# Mutating a nanobody against a DUF4286 protein

The target is a small DUF4286 domain-containing protein from Bacteroidota. Its binding site combines helices, strands and a loop, offering both hydrophobic and polar groups.

Target sequence: MLLYNVTFGVDKQIEQEWLLWMRENYIPAMMNTGTFISYKMYKVLTHEEEASVSYSVQCFAPSIEHVLQYLNEFAPKLVEAHRIRFKDQHVAFNTLLEEV

Starting nanobody: QVQLQESGGGLVQAGGSLRLSCAASGRSVSDFIMGWYRQAPGKEREFVATIFFNGTTYYADSVKGRFTISRDNAKNTVYLQMNSLKPEDTAVYYCAALDMVGRYFSDRRRPNKFYWGQGTQVTVSS

Folding the sequences together gives this model.
């Protein structure tokens, strides 16, 4: 089992708008690729900056092949759509994890 | 931004060995998750092997124990050592580099992107 995690940092001003867009657009599109079997999304409680918030979006894949397929075939379009919508109001950090 | 050139393909008898090379230019192989894929006639391109930044490797079940991916950063080259070759290994083999954009805060330069070589033919005769 592989975990593809993206930690998003977003400006507090856009948090509610961003959460709505994530739930209605980004996450459904990501799951509709068929490369992940499930996801979980968490607000980071130990975030230290006052002007921003952080969220962990954890996508679970059966194999490395599924993650690589997502990154090759689907991710460029989804990442671009997110970037166009929210421009400089967010940052992201990717981590690929293997269950031990 | 990165150019990949495969070499080392050819005709080999079953049970034989070949070593494929993927020479990179423009950027360092250490900047990418490097991999090998293959495409047999009438089939879709399939995953063969990958090597991560820390040297961790993954293999398709069909090649595990027979193929070894390795990286030589000084030569800017990735290798695929193929042993105990079978006729079903016959395919065009492609080198791939995954540029994992967004592993830093504030990554606006480009989305995650795969770069591909042009492929090298491996033919295993019985």
């Amino acid at each position: 089992m592989l975990l593809y995690n993206v930690t998003f940092g977003v400006d507090k001003q856009i948090e509610q708008e961003w959460l709505l867009w994530m739930r209605e657009n980004y996450i459904p599109a990501m799951m509709n690729t068929g490369t992940f079997i499930s996801y979980k999304m968490y607000k980071v409680l130990t975030h230290e900056e006052e002007a921003s918030v952080s969220y962990s979006v954890q996508c679970f894949a059966p194999s490395i092949e599924h993650v690589l397929q997502y990154l090759n075939e689907f991710a460029p379009k989804l990442v671009e759509a997110h970037r166009i919508r929210f421009k400089d109001q967010h940052v992201a950090f990717n981590t690929l994890l293997e269950e031990v | 931004q990165v150019q990949l050139q495969e070499s080392g393909g050819g005709l080999v008898q079953a049970g034989g060995s070949l070593r494929l090379s993927c020479a990179a230019s423009g950027r360092s192989v250490s900047d990418f998750i490097m991999g090998w894929y293959r495409q047999a006639p009438g089939k879709e391109r399939e995953f063969v092997a990958t090597i991560f930044f820390n040297g961790t490797t993954y293999y398709a079940d069909s090649v595990k124990g027979r193929f070894t991916i390795s990286r030589d950063n000084a030569k800017n080259t990735v290798y695929l050592q193929m042993n105990s070759l079978k006729p079903e290994d016959t395919a065009v083999y492609y080198c791939a580099a995954l540029d994992m954009v967004g592993r830093y805060f504030s990554d606006r330069r480009r989305p995650n992107k795969f770069y591909w070589g042009q492929g090298t033919q491996v033919t295993v005769s019985s």

Numbering runs sequentially along each chain, not by an antibody scheme. The target's site includes Ile64, Leu68, Leu71, Asn72, Val79 and Arg83 in helices, Asp88 in a loop, and His90 through Leu96 in a strand. The structures and binding changes here all come from computation, with nothing measured in the lab. Each variant is made from the running best and compared with it, and mutations lie in the nanobody's CDR3 loop unless noted.

1. What happens when we change Phe114 to Ile? Computed binding goes down. The original ring rests against the target's Leu68, Leu71 and Asn72, and a smaller, branched side chain may cover that helix less well. The variant has no reliable modelled pose, so this remains an inference.

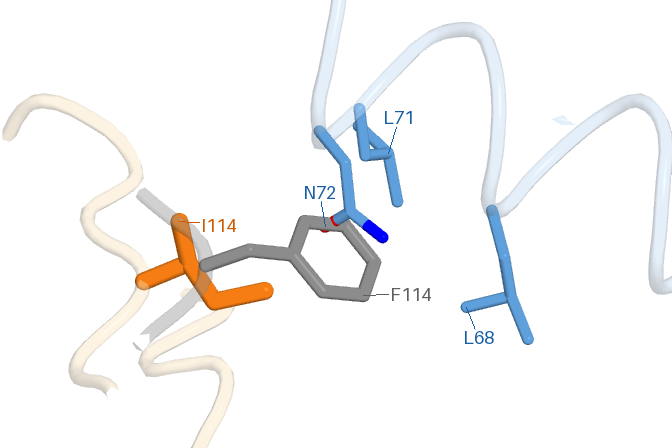
Phe114 to Ile beside Leu68, Leu71 and Asn72, with the old side chain gray, the new one orange and these target residues blue. The close-ups each come from a single predicted structure, whose polar contacts are dashed; a bond that most other predictions lack is treated as absent in the text.

2. How about Leu98 to Pro, Ser106 to Tyr and Phe114 to Gln together? Predicted binding is weaker. The nanobody's Leu98 and Phe114 both meet target Leu71 beforehand, while its Ser106 has no consistent partner. Losing hydrophobic cover is a plausible cause, but the variant cannot be placed with confidence and no mutation can be singled out.

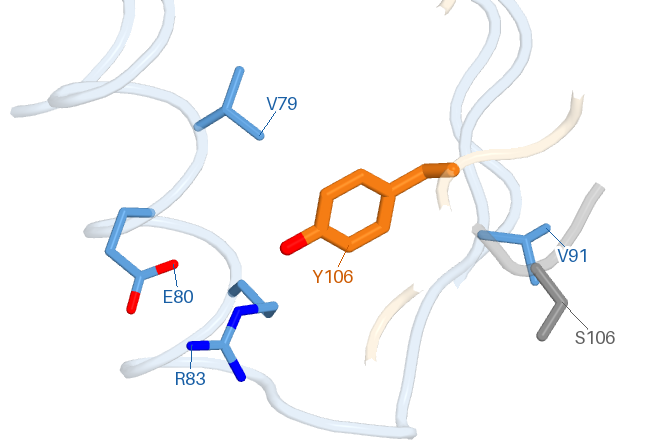
Ser106 to Tyr near target Val79, Glu80, Arg83 and Val91, with the variant laid onto the earlier pose.

3. What does Met100 to Phe do? Predicted binding is much stronger. Methionine only grazes the target's Tyr4 and Asn94, whereas phenylalanine settles against them and against Leu71, Thr95 and Leu96. The rigid ring probably fills the space between helix and strands better. Nearby, the nanobody gains hydrogen bonds from Gly102 to target Asn94 and from Ser106 to the backbone of target Asp88. This becomes the running best.

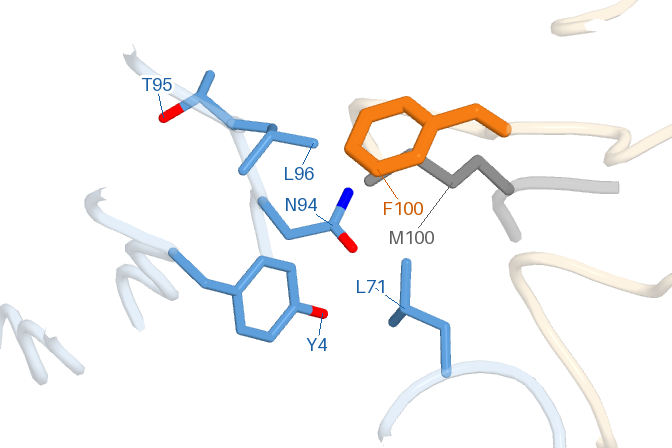
Met100 to Phe among target Tyr4, Leu71, Asn94, Thr95 and Leu96.

4. What comes of Phe105 to Tyr, Arg108 to Lys and Phe114 to Tyr? The predicted effect is negative. Each position keeps its partners, and Tyr114 adds a hydrogen bond to the backbone of target Leu68, while the nanobody's Arg109 leaves target Arg83. The contacts do not clearly explain the decline.

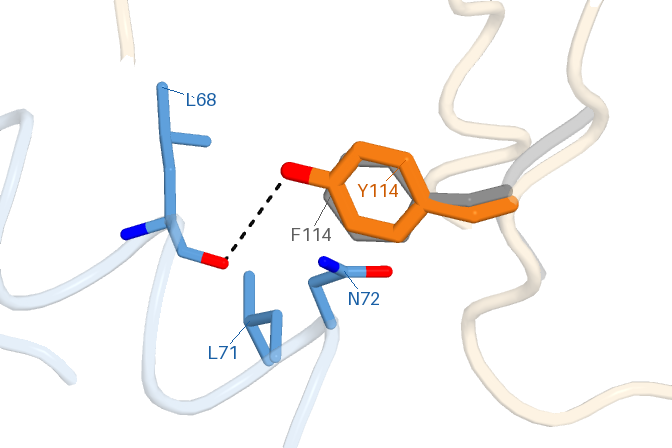
Phe114 to Tyr beside target Leu68, Leu71 and Asn72.

5. And Phe114 to Trp? Computed binding goes down sharply. Tryptophan retains the target's Leu71 and Asn72, reaches Leu68 and hydrogen-bonds to the Leu71 backbone. However, the nanobody's Ser106 and Asn112 lose hydrogen bonds to target His90 and Asn94, respectively. The larger ring may gain its local contacts by unsettling the rest of the loop.

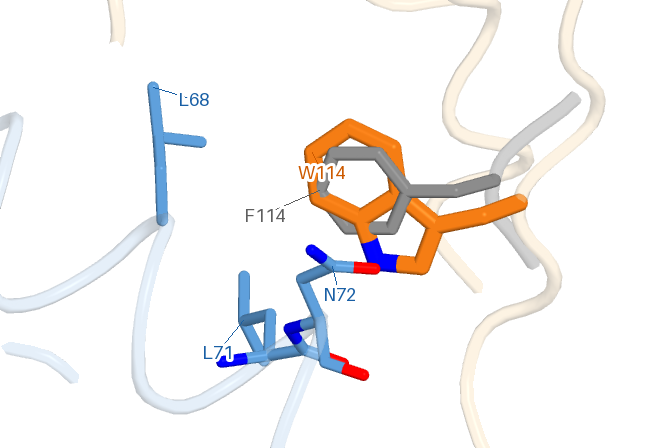
Phe114 to Trp beside target Leu68, Leu71 and Asn72.

6. How do Arg103 to Lys, Phe105 to Arg and Arg108 to Lys fare? Together they are expected to reduce affinity. Arg103 lies against target Phe93 and Phe105 against target Val91, but their replacements only skim the strand, and Lys108 has no stable partner. Looser packing along the strand is a likely contributor.

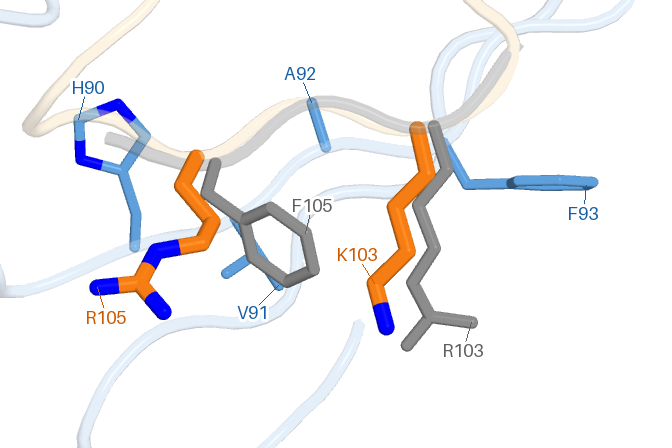
Arg103 to Lys and Phe105 to Arg along target His90, Val91, Ala92 and Phe93.

7. What about Phe105 to Ser alone? Predicted binding is reduced. Packing against target Val91 gives way to faint contact with it and neighboring His90, and the nanobody's Arg109 parts from target Arg83. In this version of the loop, serine seems to offer nothing in exchange for the ring.

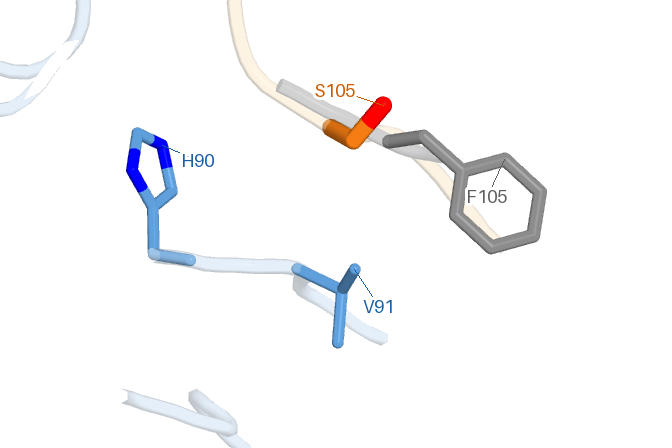
Phe105 to Ser near target His90 and Val91.

8. What follows from Tyr58 to Arg in CDR2, with Phe105 to Met and Asn112 to Leu? Predicted binding is far weaker. Arg58 exchanges a hydrogen bond to target Glu98 for a salt bridge, and Met105 moves from target Val91 to a patch including Phe8, Val79 and Ala92. Leu112 meets target Leu71, but its side chain cannot replace asparagine's hydrogen bond to target Asn94. The nanobody's Gly102 also loses a bond there, so the polar losses may outweigh the new packing.

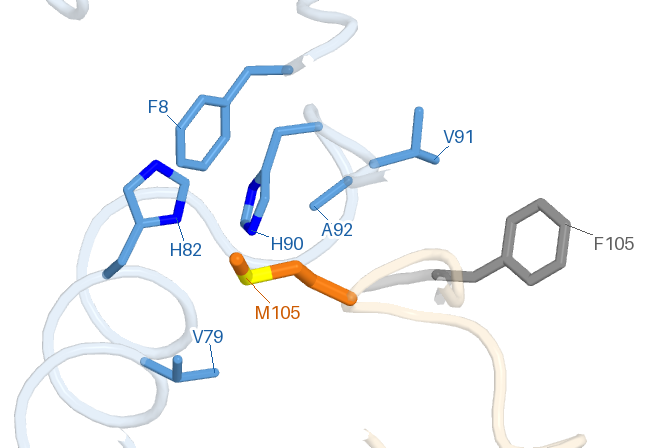
Phe105 to Met among target Phe8, Val79, His82, His90, Val91 and Ala92.

9. How does Arg109 to Tyr turn out? Computed binding goes down. Arginine lies against the target's Arg83, positive charge beside positive charge, while tyrosine contacts target Val79 and Ala92. The pose shifts, and hydrogen bonds to the target's Asp88, Ala92 and Asn94 disappear, which probably costs more than relieving the repulsion returns.

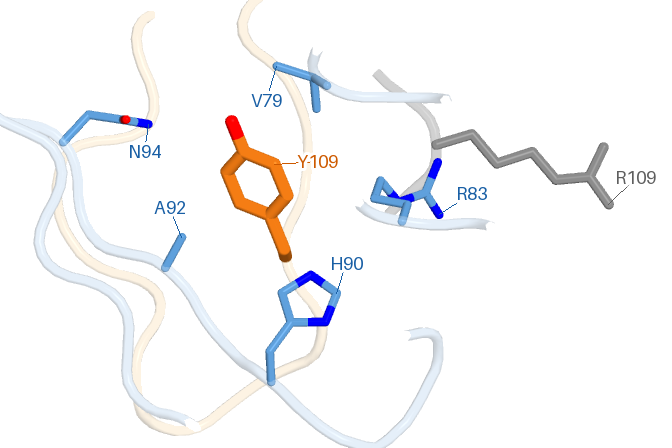
Arg109 to Tyr near target Val79, Arg83 and Ala92, with the old binder laid onto the new pose.

10. What if we combine Phe105 to Val, Arg108 to Asp and Arg109 to Glu? Predicted binding is improved. Valine, which suits extended strands, trades target Val91 for packing and backbone pairing with Ala92, although some hydrogen bonds to target Asn94 are lost. Asp108 only brushes target Arg83, as its predecessor does, and Glu109 has no consistent contact. Removing positive charge near that target arginine may help, but the contributions cannot be separated. All three mutations enter the running best.

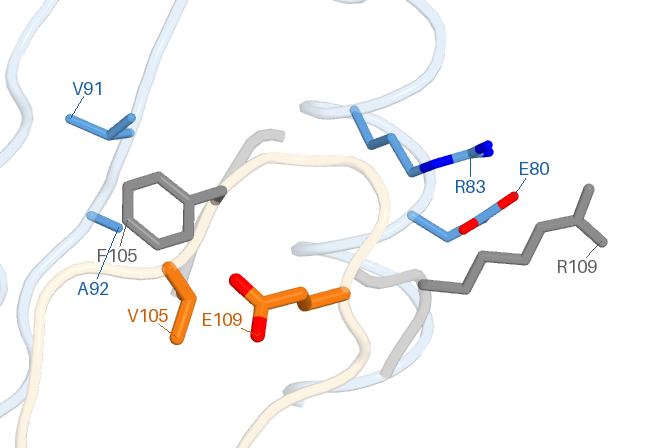
Phe105 to Val and Arg109 to Glu near target Glu80, Arg83, Val91 and Ala92.

11. What is the effect of Val105 to Ser? Computed binding goes up. Serine gives up valine's hold on target Ala92 and makes only glancing contacts, but the nanobody's Val101 and Gly102 regain backbone hydrogen bonds to target Asn94. Unlike in variant 7, serine here replaces valine in a loop carrying Asp108 and Glu109, so its value appears to depend on what it replaces and what surrounds it. This is the new running best.

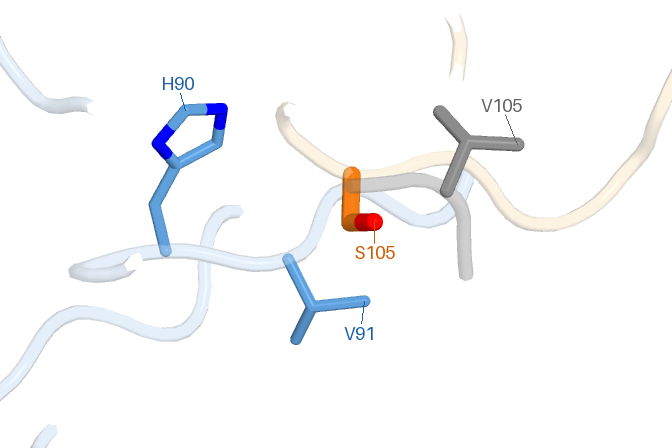
Val105 to Ser near target His90 and Val91, with the old binder laid onto the new pose.

12. Where does Tyr104 to Asn lead? The predicted effect is strongly negative. The backbone hydrogen bond with target Ala92 survives, but the ring's packing against target Ala92 and Asn94 is gone. The nanobody's Gly102, Arg103 and Ser106 also lose contacts, suggesting that tyrosine braces this whole stretch.

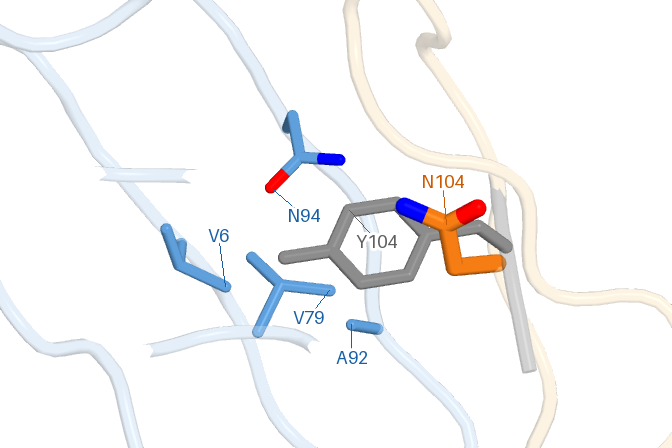
Tyr104 to Asn among target Val6, Val79, Ala92 and Asn94.

13. How does Pro111 to Met compare? It is expected to reduce affinity. Either side chain rests on target Val79, but with methionine the nanobody's Ser106 loses a hydrogen bond to target Asp88 and its Glu109 leaves target Arg83. Proline's constrained backbone may help position those neighbors.

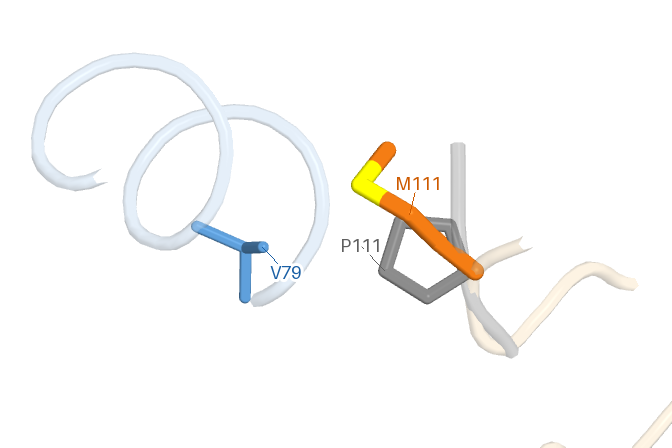
Pro111 to Met beside target Val79.

14. What do Val101 to Pro, Gly102 to Thr and Glu109 to Pro produce? Predicted binding is greatly reduced. Both prolines keep the contacts of the residues they replace. Thr102 gains target Phe93 but retains only part of glycine's hydrogen bonding to target Asn94, and the nanobody's Ser106 loses bonds to target Arg83 and Asp88. These backbone restrictions may jointly distort the loop.

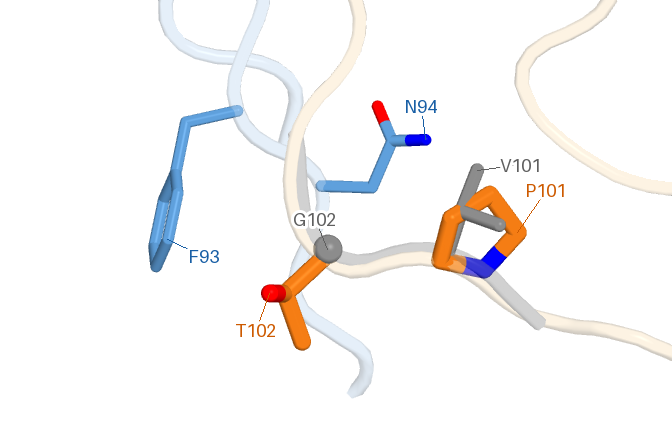
Gly102 to Thr and Val101 to Pro beside target Phe93 and Asn94.

15. What about Gly102 to Leu, Asp108 to Glu and Phe114 to Leu? Computed binding drops steeply. Leu102 loses some hydrogen bonding to target Asn94, Glu108 stays at the fringe of target Arg83, and Leu114 holds target Asn72 but no longer Leu71. Poorer helix coverage would fit variant 1, though the blame may be shared.

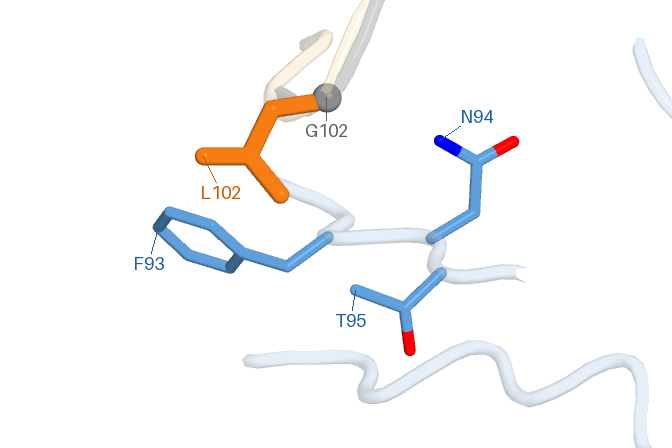
Gly102 to Leu beside target Phe93, Asn94 and Thr95.

16. How do Phe100 to Asp, Gly102 to Leu and Glu109 to Asp play out? Predicted binding is much weaker. Asp100 loses the ring's contacts with target Leu71 and Asn94, and Asp109 loses target Arg83, while Leu102 this time preserves the backbone hydrogen bonds. A short, charged side chain in phenylalanine's largely hydrophobic niche is the likeliest cause, but it is not tested alone.

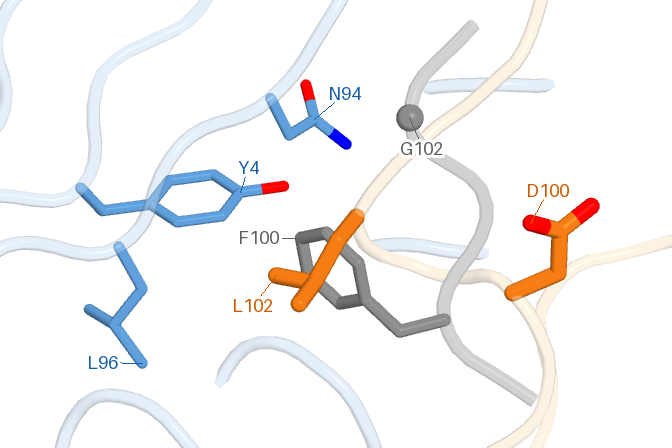
Gly102 to Leu and Phe100 to Asp near target Tyr4, Asn94 and Leu96, with the old binder laid onto the new pose.

17. What happens with Gly102 to Pro? Predicted binding is essentially unchanged, so the running best keeps glycine. Backbone hydrogen bonding to target Asn94 persists, although the nanobody's Phe100 loses touch with target Leu71. Proline has no backbone NH to donate, which suggests that the carbonyl oxygen does the work here.

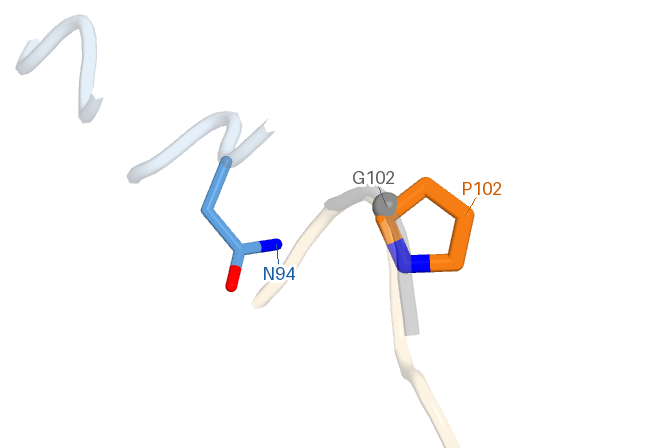
Gly102 to Pro beside target Asn94.

The overall best is variant 11, whose predicted binding is far stronger than that of the start and whose interface is modelled with confidence. Its net mutations are Met100 to Phe, Phe105 to Ser, Arg108 to Asp and Arg109 to Glu.

Final nanobody: QVQLQESGGGLVQAGGSLRLSCAASGRSVSDFIMGWYRQAPGKEREFVATIFFNGTTYYADSVKGRFTISRDNAKNTVYLQMNSLKPEDTAVYYCAALDFVGRYSSDDERPNKFYWGQGTQVTVSS

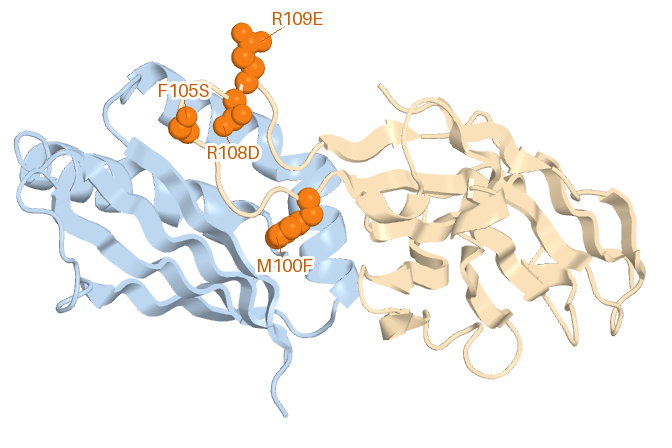
The final complex, with the target pale blue, the binder pale orange and side chains that differ from the start as orange spheres.

What does this target want from a binder? The predictions favor aromatic rings at nanobody positions 100, 104 and 114: phenylalanine between the target's Leu71 and Asn94, tyrosine over its Ala92 and Asn94, and phenylalanine against its Leu71 and Asn72. Fit appears to matter, since variants with smaller, larger or more polar residues at 114 all fare worse. The nanobody's Phe47, Phe52 and Tyr58 cover the area around target Ile64, though none is tested alone.

The predictions also favor a loop that hydrogen-bonds to the target's Ala92 and Asn94, using the backbone at positions 101, 102 and 104 and the polar Asn112, with Ser106 reaching target Asp88 and Pro111 resting on target Val79. Acidic residues at binder positions 108 and 109 are favored as part of a package with a small residue at 105. The changes to avoid, by these predictions, are those that remove the key rings or gain local contacts at the expense of the loop's hydrogen bonds.